Target: the CR-type domain-containing protein, from Bacteria.

Target sequence: MDWNIIDVKSKIVGQKGEVLTKTVYRCGFCEQTGHMPSRKLAKCPVCLGDGSVTVTPPAVICAYCNGKGSSPINRDITCIVCRGKGIVSIISKDIEMCPTCKGRGRKSGSELSCLTCKGKGVIPSEQGDEND

Starting binder sequence: GLSEEEEETKYMLWKILDQMLAGFMSKREAMRRLEKVISENPGASGKVIREVVKTVRKFFPEEDARDLIDVLERAYRRNPQ

Co-folded model of the target and the binder:
């Protein structure tokens, strides 16, 4: 089953479920503004004002927050799965959609995170080759 | 609205709920920490507890919400602000 969330290429971030290979991305939490969503003059705690974040590739868009970088509870709380970045590192580039949550990063019918993929929406197809 | 003390306390309670929701904290540990925050913080007013209860009902499955609300209300009754 293919991911059903995104079928178009993003010019900045990419599609959900896509293995991302770049190191620098726009900050998900502040949406590149560099400041808190609700307090315009307060510096974004995720990117520290830069508007961009770094992640170690390979990576995917965080399924739990759907790349938004914020908690479901409140937009001023960073997503703990991706630490507010909207992008989260994965162990292996060989991935498949999480069969438990079907790529959603959350348990069916709830906002509880999927423990199988730890909210990432994907799992390794097999143990990665550390010398890849 | 809420005073600064109340806003800070609400934020502390929300952070605990967020950790439980995301799977980084067990329900038992979340309940323990919620009780501790309420007992130690003067900002844990009835207004704050009512807002946090609304958050719990909105985001958690009924079984978990019931347990969380019970601990929030019990802790408040022991430490009214």
């Amino acid at each position: 089953m293919d991911w059903n969330i995104i079928d178009v290429k993003s010019k900045i971030v990419g599609q959900k479920g896509e293995v991302l290979t770049k190191t620098v991305y726009r900050c998900g939490f502040c949406e590149q503004t560099g400041h808190m969503p609700s307090r315009k003059l307060a510096k974004c705690p995720v990117c520290l004002g830069d508007g961009s974040v770094t992640v170690t590739p390979p990576a995917v868009i965080c399924a739990y927050c759907n790349g938004k970088g914020s908690s479901p509870i409140n937009r001023d709380i960073t997503c703990i799965v991706c630490r507010g970045k909207g992008i989260v590192s994965i162990i292996s580039k060989d991935i498949e959609m999480c069969p438990t949550c079907k790529g959603r990063g959350r348990k069916s019918g709830s906002e509880l995170s999927c423990l199988t993929c730890k909210g990432k929406g994907v799992i390794p197809s097999e143990q990665g080759d550390e010398n890849d | 609205g809420l005073s600064e003390e109340e806003e800070e306390t609400k934020y502390m309670l929300w952070k605990i709920l967020d950790q439980m929701l995301a799977g980084f904290m067990s329900k038992r540990e979340a309940m323990r920490r919620l009780e501790k925050v309420i007992s130690e913080n003067p900002g844990a007013s009835g207004k704050v507890i009512r807002e946090v209860v609304k958050t719990v009902r909105k985001f958690f499955p009924e079984e978990d919400a019931r347990d969380l609300i019970d601990v929030l209300e019990r802790a408040y009754r022991r430490n009214p602000q």

Everything said here about structure or binding comes from computer prediction, and none of it has been measured in the laboratory.

### Variant 1: T55D

Q: Position 55 of the binder lies on helix 3. The swap T55D replaces a small, neutral side chain with a negatively charged one. How does it compare with the starting design?

A: The variant is predicted to bind far more weakly, so the starting design remains the running best. There, the binder's T55 rests against the target's I73. With D55 the model finds no placement it can trust, so no new contact can be read. A likely reason is charge: aspartate gains nothing from sitting beside a greasy isoleucine.

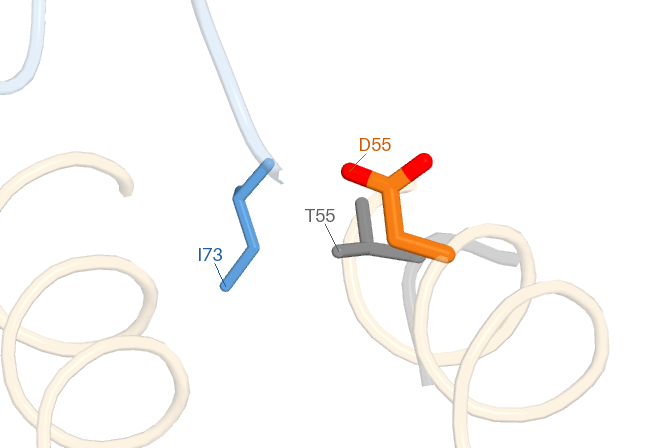
T55D laid onto the earlier design's pose, with the old side chain in gray, the new one in orange and the target's I73 in blue. In every panel, a dashed line is a polar contact in that particular model; a bond that most other predictions lack is treated as absent in the text.

### Variant 2: L21V

Q: Position 21 is on helix 1 of the binder. L21V keeps the side chain greasy but trims it. What happens?

A: Predicted binding is far weaker, and the swap is dropped. In the running best, L21 touches four target residues, P72, I73, E111 and L112, and its backbone hydrogen-bonds with the backbone of the target's S113. The model cannot place V21 reliably. Valine is smaller than leucine, and the inference is that it fills this spot less well.

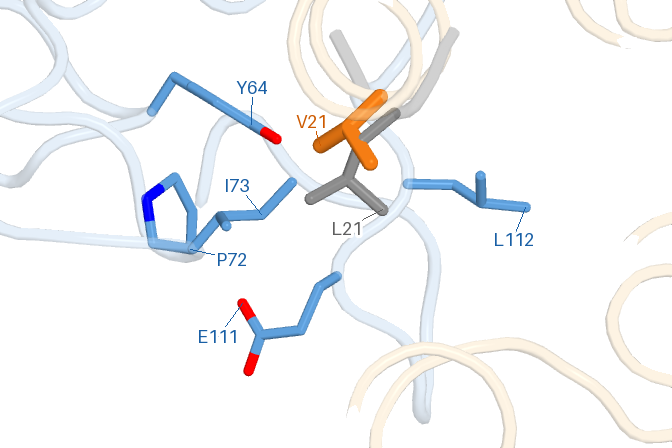
L21V laid onto the earlier design's pose, with the target's Y64, P72, I73, E111 and L112 drawn.

### Variant 3: L17F/T55M

Q: Two swaps arrive together. L17F, on helix 1, exchanges one greasy side chain for a larger, aromatic one; T55M, on helix 3, puts a longer, greasy side chain where threonine was. Does the pair help?

A: No: the double variant is predicted to bind far more weakly, and neither swap is kept. Before the change, L17 only grazes the target's I73, while T55 rests against that same residue. Afterwards neither new side chain has a dependable position. Both add bulk near I73, which may be crowding, but the pair cannot show which swap does the harm.

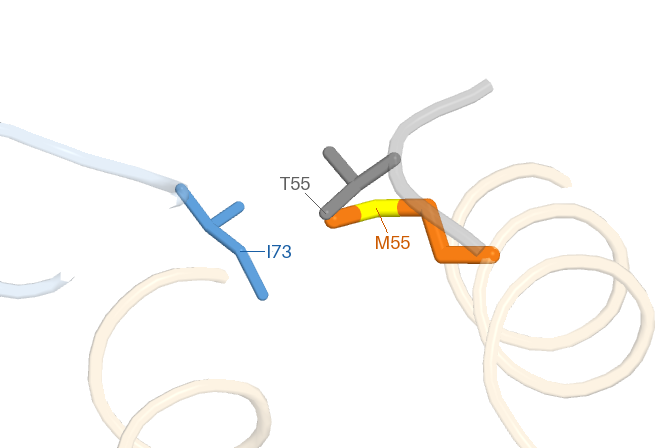
Close-up of T55M, with the target's I73 drawn.

### Variant 4: D18S

Q: Position 18 is on helix 1. D18S swaps a charged side chain for a smaller, neutral one that can still hydrogen-bond. Is that a gain or a loss?

A: This variant is predicted to bind more tightly, and it becomes the running best. D18 hydrogen-bonds to the target's S71 and lies against I77; S18 keeps the hydrogen bond but gives up I77. Nearby, the binder's Q19 and A22 both pick up contact with the target's I80. One plausible reason is that a charge no longer sits against the greasy I77.

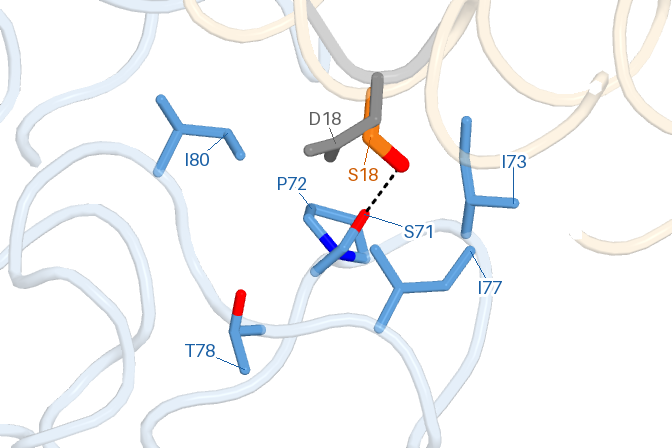
Close-up of D18S, with the target's S71, P72, I73, I77, T78 and I80 drawn.

### Variant 5: L21F

Q: With S18 now in place, position 21 is tried again. L21F offers a larger, aromatic side chain. Does more surface bring more binding?

A: The prediction is far weaker binding, so L21 stays. It still touches the target's P72, I73, E111 and L112, with its backbone paired to that of S113. No reliable pose emerges for F21. The added bulk may simply not fit among those neighbors.

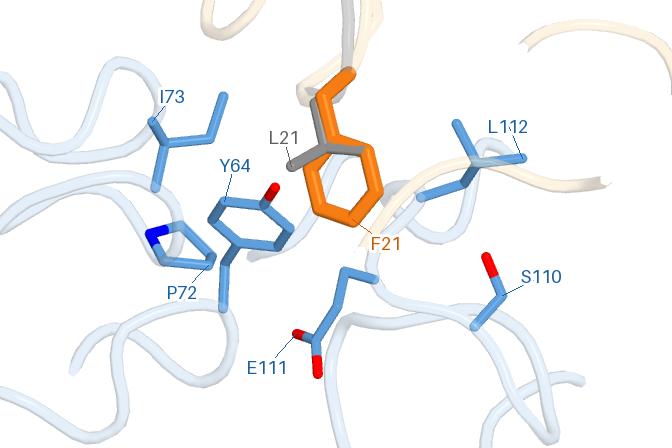
L21F laid onto the earlier design's pose, with the target's Y64, P72, I73, S110, E111 and L112 drawn.

### Variant 6: L21I

Q: Isoleucine has the same number of atoms as leucine but branches closer to the backbone. Can L21I stand in at this helix 1 position?

A: It cannot, by this prediction: the variant binds far more weakly, and the running best is unchanged. L21's contacts with the target's P72, I73, E111 and L112 have no trustworthy replacement, since the model does not settle on where I21 goes. Size and greasiness are matched here, so the inference is that side-chain shape matters as well.

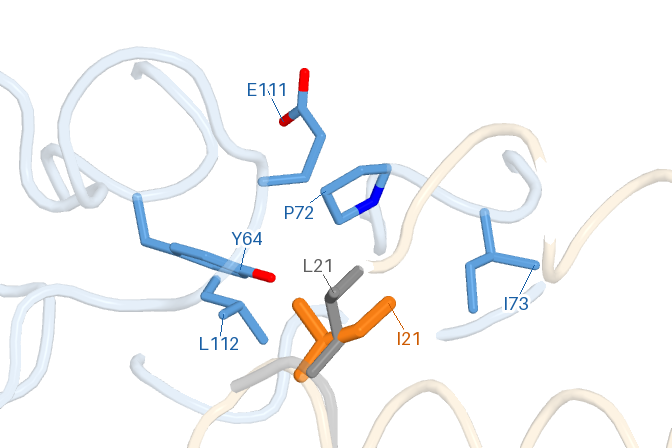
L21I laid onto the earlier design's pose, with the target's Y64, P72, I73, E111 and L112 drawn.

### Variant 7: A22I

Q: Next door on helix 1, A22I turns a very small side chain into a bulky greasy one. Does the target have a use for it?

A: Predicted binding drops by a large margin, and the swap is not carried forward. A22 sits against the target's Y64 and I80, and its backbone hydrogen-bonds to S113. I22 comes back without a confident placement. The likely problem is size, with little room for anything larger than alanine.

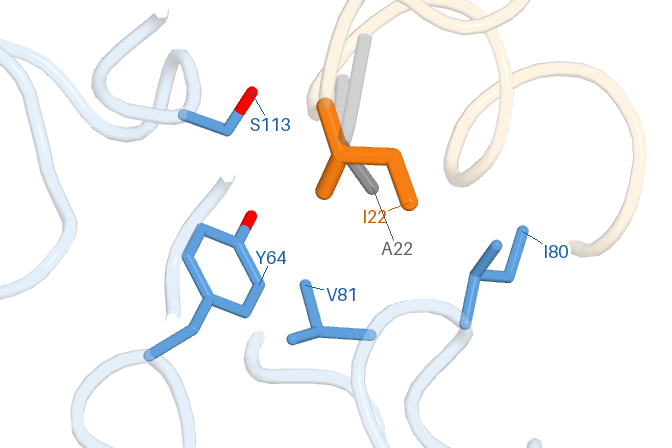
Close-up of A22I, with the target's Y64, I80, V81 and S113 drawn.

### Variant 8: P61Q

Q: Position 61 lies in a loop of the binder. P61Q replaces a rigid, greasy ring with a flexible, polar side chain. How does the design fare?

A: It is predicted to bind far more weakly, so P61 is retained. That proline touches the target's L112, and no dependable contact can be assigned to Q61. A polar amide is a poorer partner for leucine than a greasy ring, which may be part of the answer.

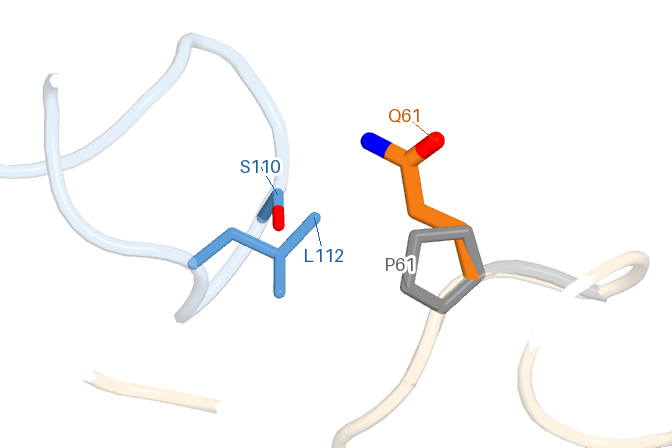
P61Q laid onto the earlier design's pose, with the target's S110 and L112 drawn.

### Variant 9: E7L/L21I

Q: L21I returns, this time with E7L, which trades a charged side chain for a greasy one elsewhere on helix 1. Does the company change the result?

A: The double variant is still predicted to bind far more weakly, and both swaps are dropped. E7 has no steady contact with the target, whereas L21 holds its usual place against P72, I73, E111 and L112. Neither L7 nor I21 gets a reliable position. L21I gave the same large loss alone, so E7L does not rescue it; what E7L does by itself remains unknown.

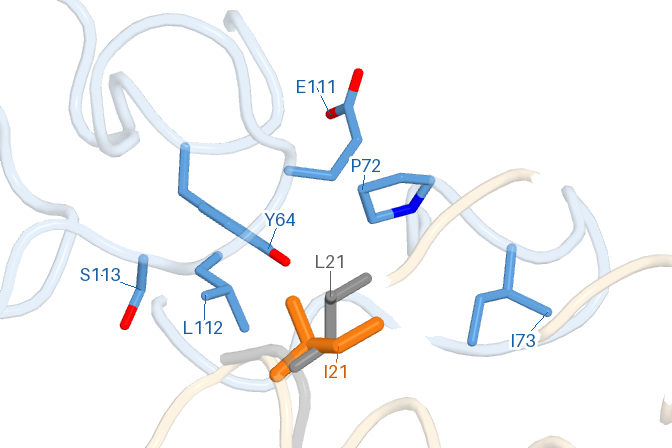
L21I laid onto the earlier design's pose, with the target's Y64, P72, I73, E111, L112 and S113 drawn.

### Variant 10: Y11M

Q: Position 11 is on helix 1. Y11M exchanges an aromatic side chain with a hydroxyl for a flexible, greasy one. Which does the target prefer?

A: The methionine variant is predicted to bind more tightly and becomes the running best, now carrying M11 and S18. Y11 hydrogen-bonds to the backbone of the target's D76 and touches both D76 and I77; M11 keeps only I77. On contacts alone this looks like a loss, so they do not explain the gain.

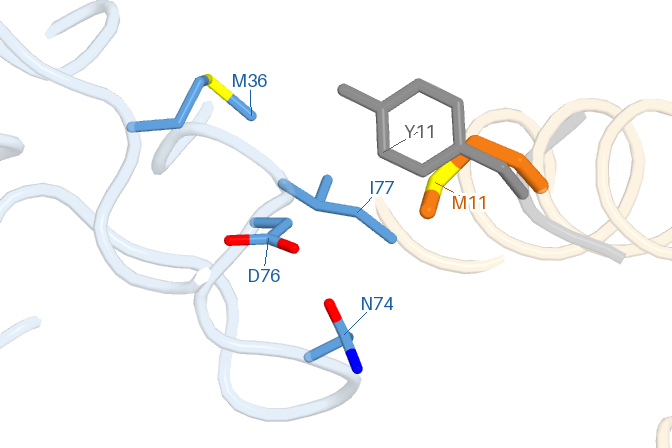
Close-up of Y11M, with the target's M36, N74, D76 and I77 drawn.

### Variant 11: W14Y/Q19W

Q: Two more helix 1 positions change together. W14Y swaps one aromatic side chain for a smaller one, and Q19W puts a large aromatic side chain in place of a polar one. What is the net effect?

A: The pair is predicted to bind more tightly, and both swaps join the running best. W14 touches the target's I73, N74 and I77; Y14 keeps the two isoleucines and lets go of N74. Position 19 meets I80 before and after. Meanwhile the binder's M11 gains N74 and D76. The broad, greasy W19 may suit I80 better than glutamine does, but the pair leaves the credit unassigned.

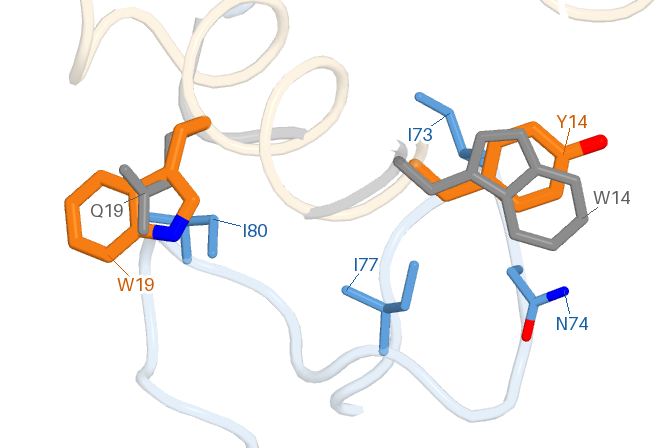
Close-up of W14Y and Q19W, with the target's I73, N74, I77 and I80 drawn.

### Variant 12: L17I

Q: L17I, on helix 1, is a change of shape with almost no change in greasiness. Does it matter?

A: A great deal: this variant is predicted to bind far more weakly, and L17 is kept. The swap does gain something, since I17 rests against the target's I73, which L17 only grazes. Yet the binder's K15 loses I77 and A22 loses I80. The new contact seems to cost more than it brings, perhaps through a small shift in the helix.

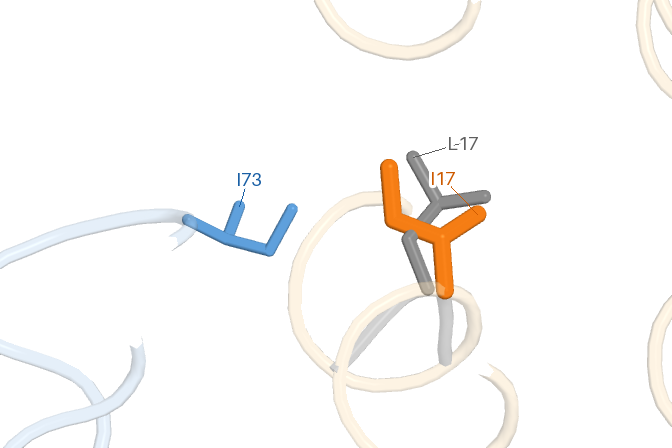
Close-up of L17I, with the target's I73 drawn.

### Variant 13: E29R

Q: On helix 2, E29R reverses a charge from negative to positive. Does the target notice?

A: Hardly: predicted binding is about the same, and the running best stays as it was. Neither E29 nor R29 has a steady contact with the target, which fits the flat result.

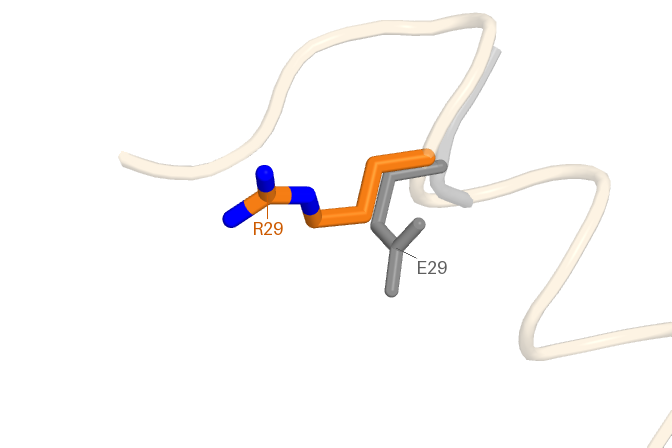
Close-up of E29R, with no target residue close enough to be drawn.

### Variant 14: Y14K/F24I

Q: Y14K, on helix 1, replaces an aromatic side chain with a charged, flexible one, while F24I, in a loop, replaces an aromatic side chain with a smaller greasy one. How does the pair perform?

A: It is predicted to bind far more weakly, and neither swap is kept. Y14 touches the target's I73 and I77, but K14 holds only I73. F24 touches I80 and V81, but I24 holds only I80. The binder's S18 also loses its hydrogen bond to S71, and A22 loses I80. Less aromatic surface against greasy residues is a reasonable suspect, though the two swaps cannot be separated.

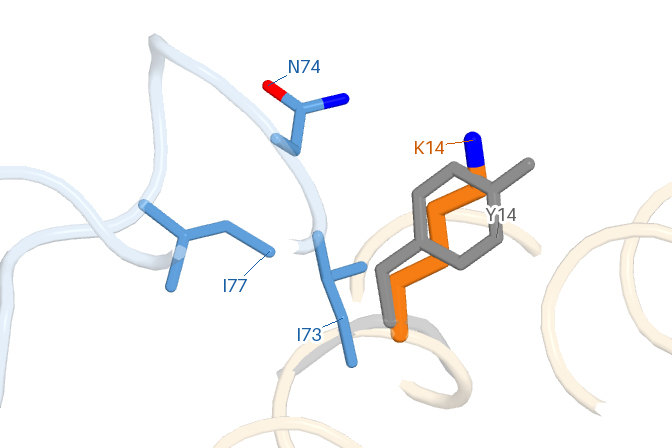
Close-up of Y14K, with the target's I73, N74 and I77 drawn.

### Variant 15: T9V

Q: T9V, on helix 1, removes a hydroxyl and leaves a greasy side chain of similar size. Better or worse?

A: Neither: the variant is predicted to bind about as tightly as the running best, which does not change. Position 9 has no steady contact with the target in either form, so little effect is expected.

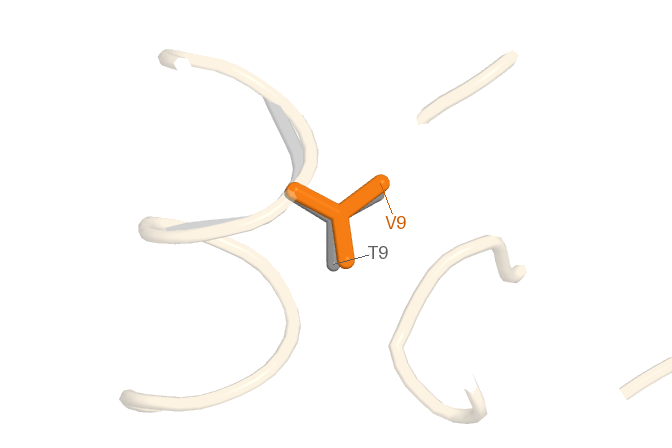
Close-up of T9V, with no target residue close enough to be drawn.

### Variant 16: E73L

Q: E73L, on helix 4, swaps a charged side chain for a greasy one. Does binding respond?

A: Predicted binding is again about level, and E73 stays. Neither side chain steadily touches the target, so the interface has no obvious way to feel the swap.

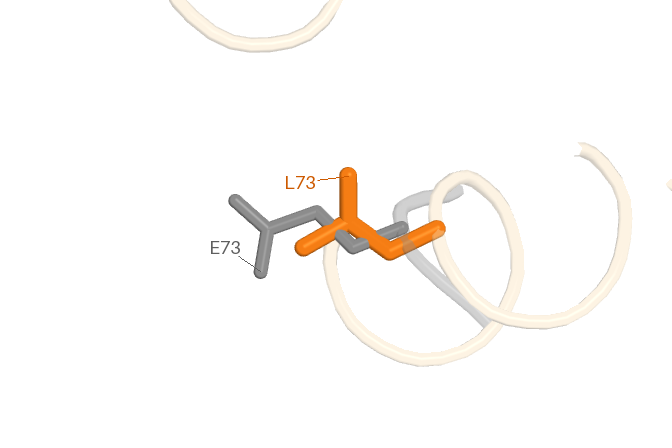
Close-up of E73L, with no target residue close enough to be drawn.

### The overall best

The best design carries D18S, Y11M, W14Y and Q19W, and is predicted to bind far more tightly than the starting design.

Final binder sequence: GLSEEEEETKMMLYKILSWMLAGFMSKREAMRRLEKVISENPGASGKVIREVVKTVRKFFPEEDARDLIDVLERAYRRNPQ

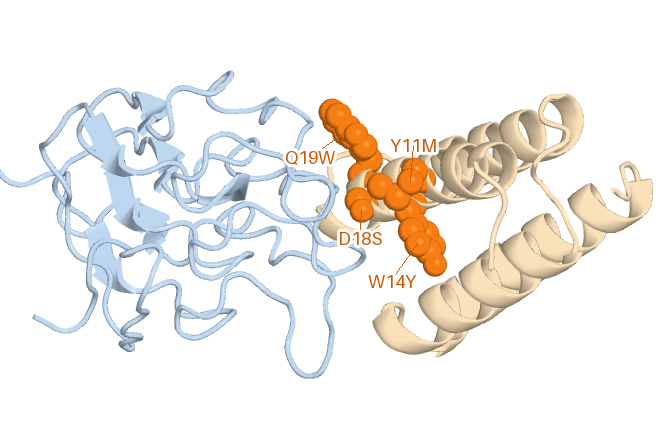
The whole final complex, with the target in pale blue, the binder in pale orange, and the side chains that differ from the start as orange spheres.

### What this target wants from a binder

The predictions favor a mostly greasy face on helix 1, supported by helix 3 and the loop after it. Leucine is the firmest requirement at position 21, against the target's P72, I73, E111 and L112: valine, isoleucine and phenylalanine all fare far worse. Position 22 favors a small side chain, since alanine fits by Y64 and I80 where isoleucine does not.

Around the target's I73, I77 and I80, the favored set is M11, Y14 and W19, though Y14 and W19 were only tested together. Position 18 favors a small, neutral side chain that keeps the hydrogen bond to S71. L17 is best left alone: isoleucine is costly there, and phenylalanine failed alongside T55M.

At position 55, threonine is preferred to aspartate, while methionine was tried only with L17F. P61 is favored over glutamine against L112. F59 and F60 also touch the target, but were never varied.

What to avoid is a charge facing the isoleucines, as T55D and D18S suggest, or a reshaped side chain at position 17 or 21. Positions 9, 29 and 73, away from the target, tolerate the swaps tried but offer no predicted gain.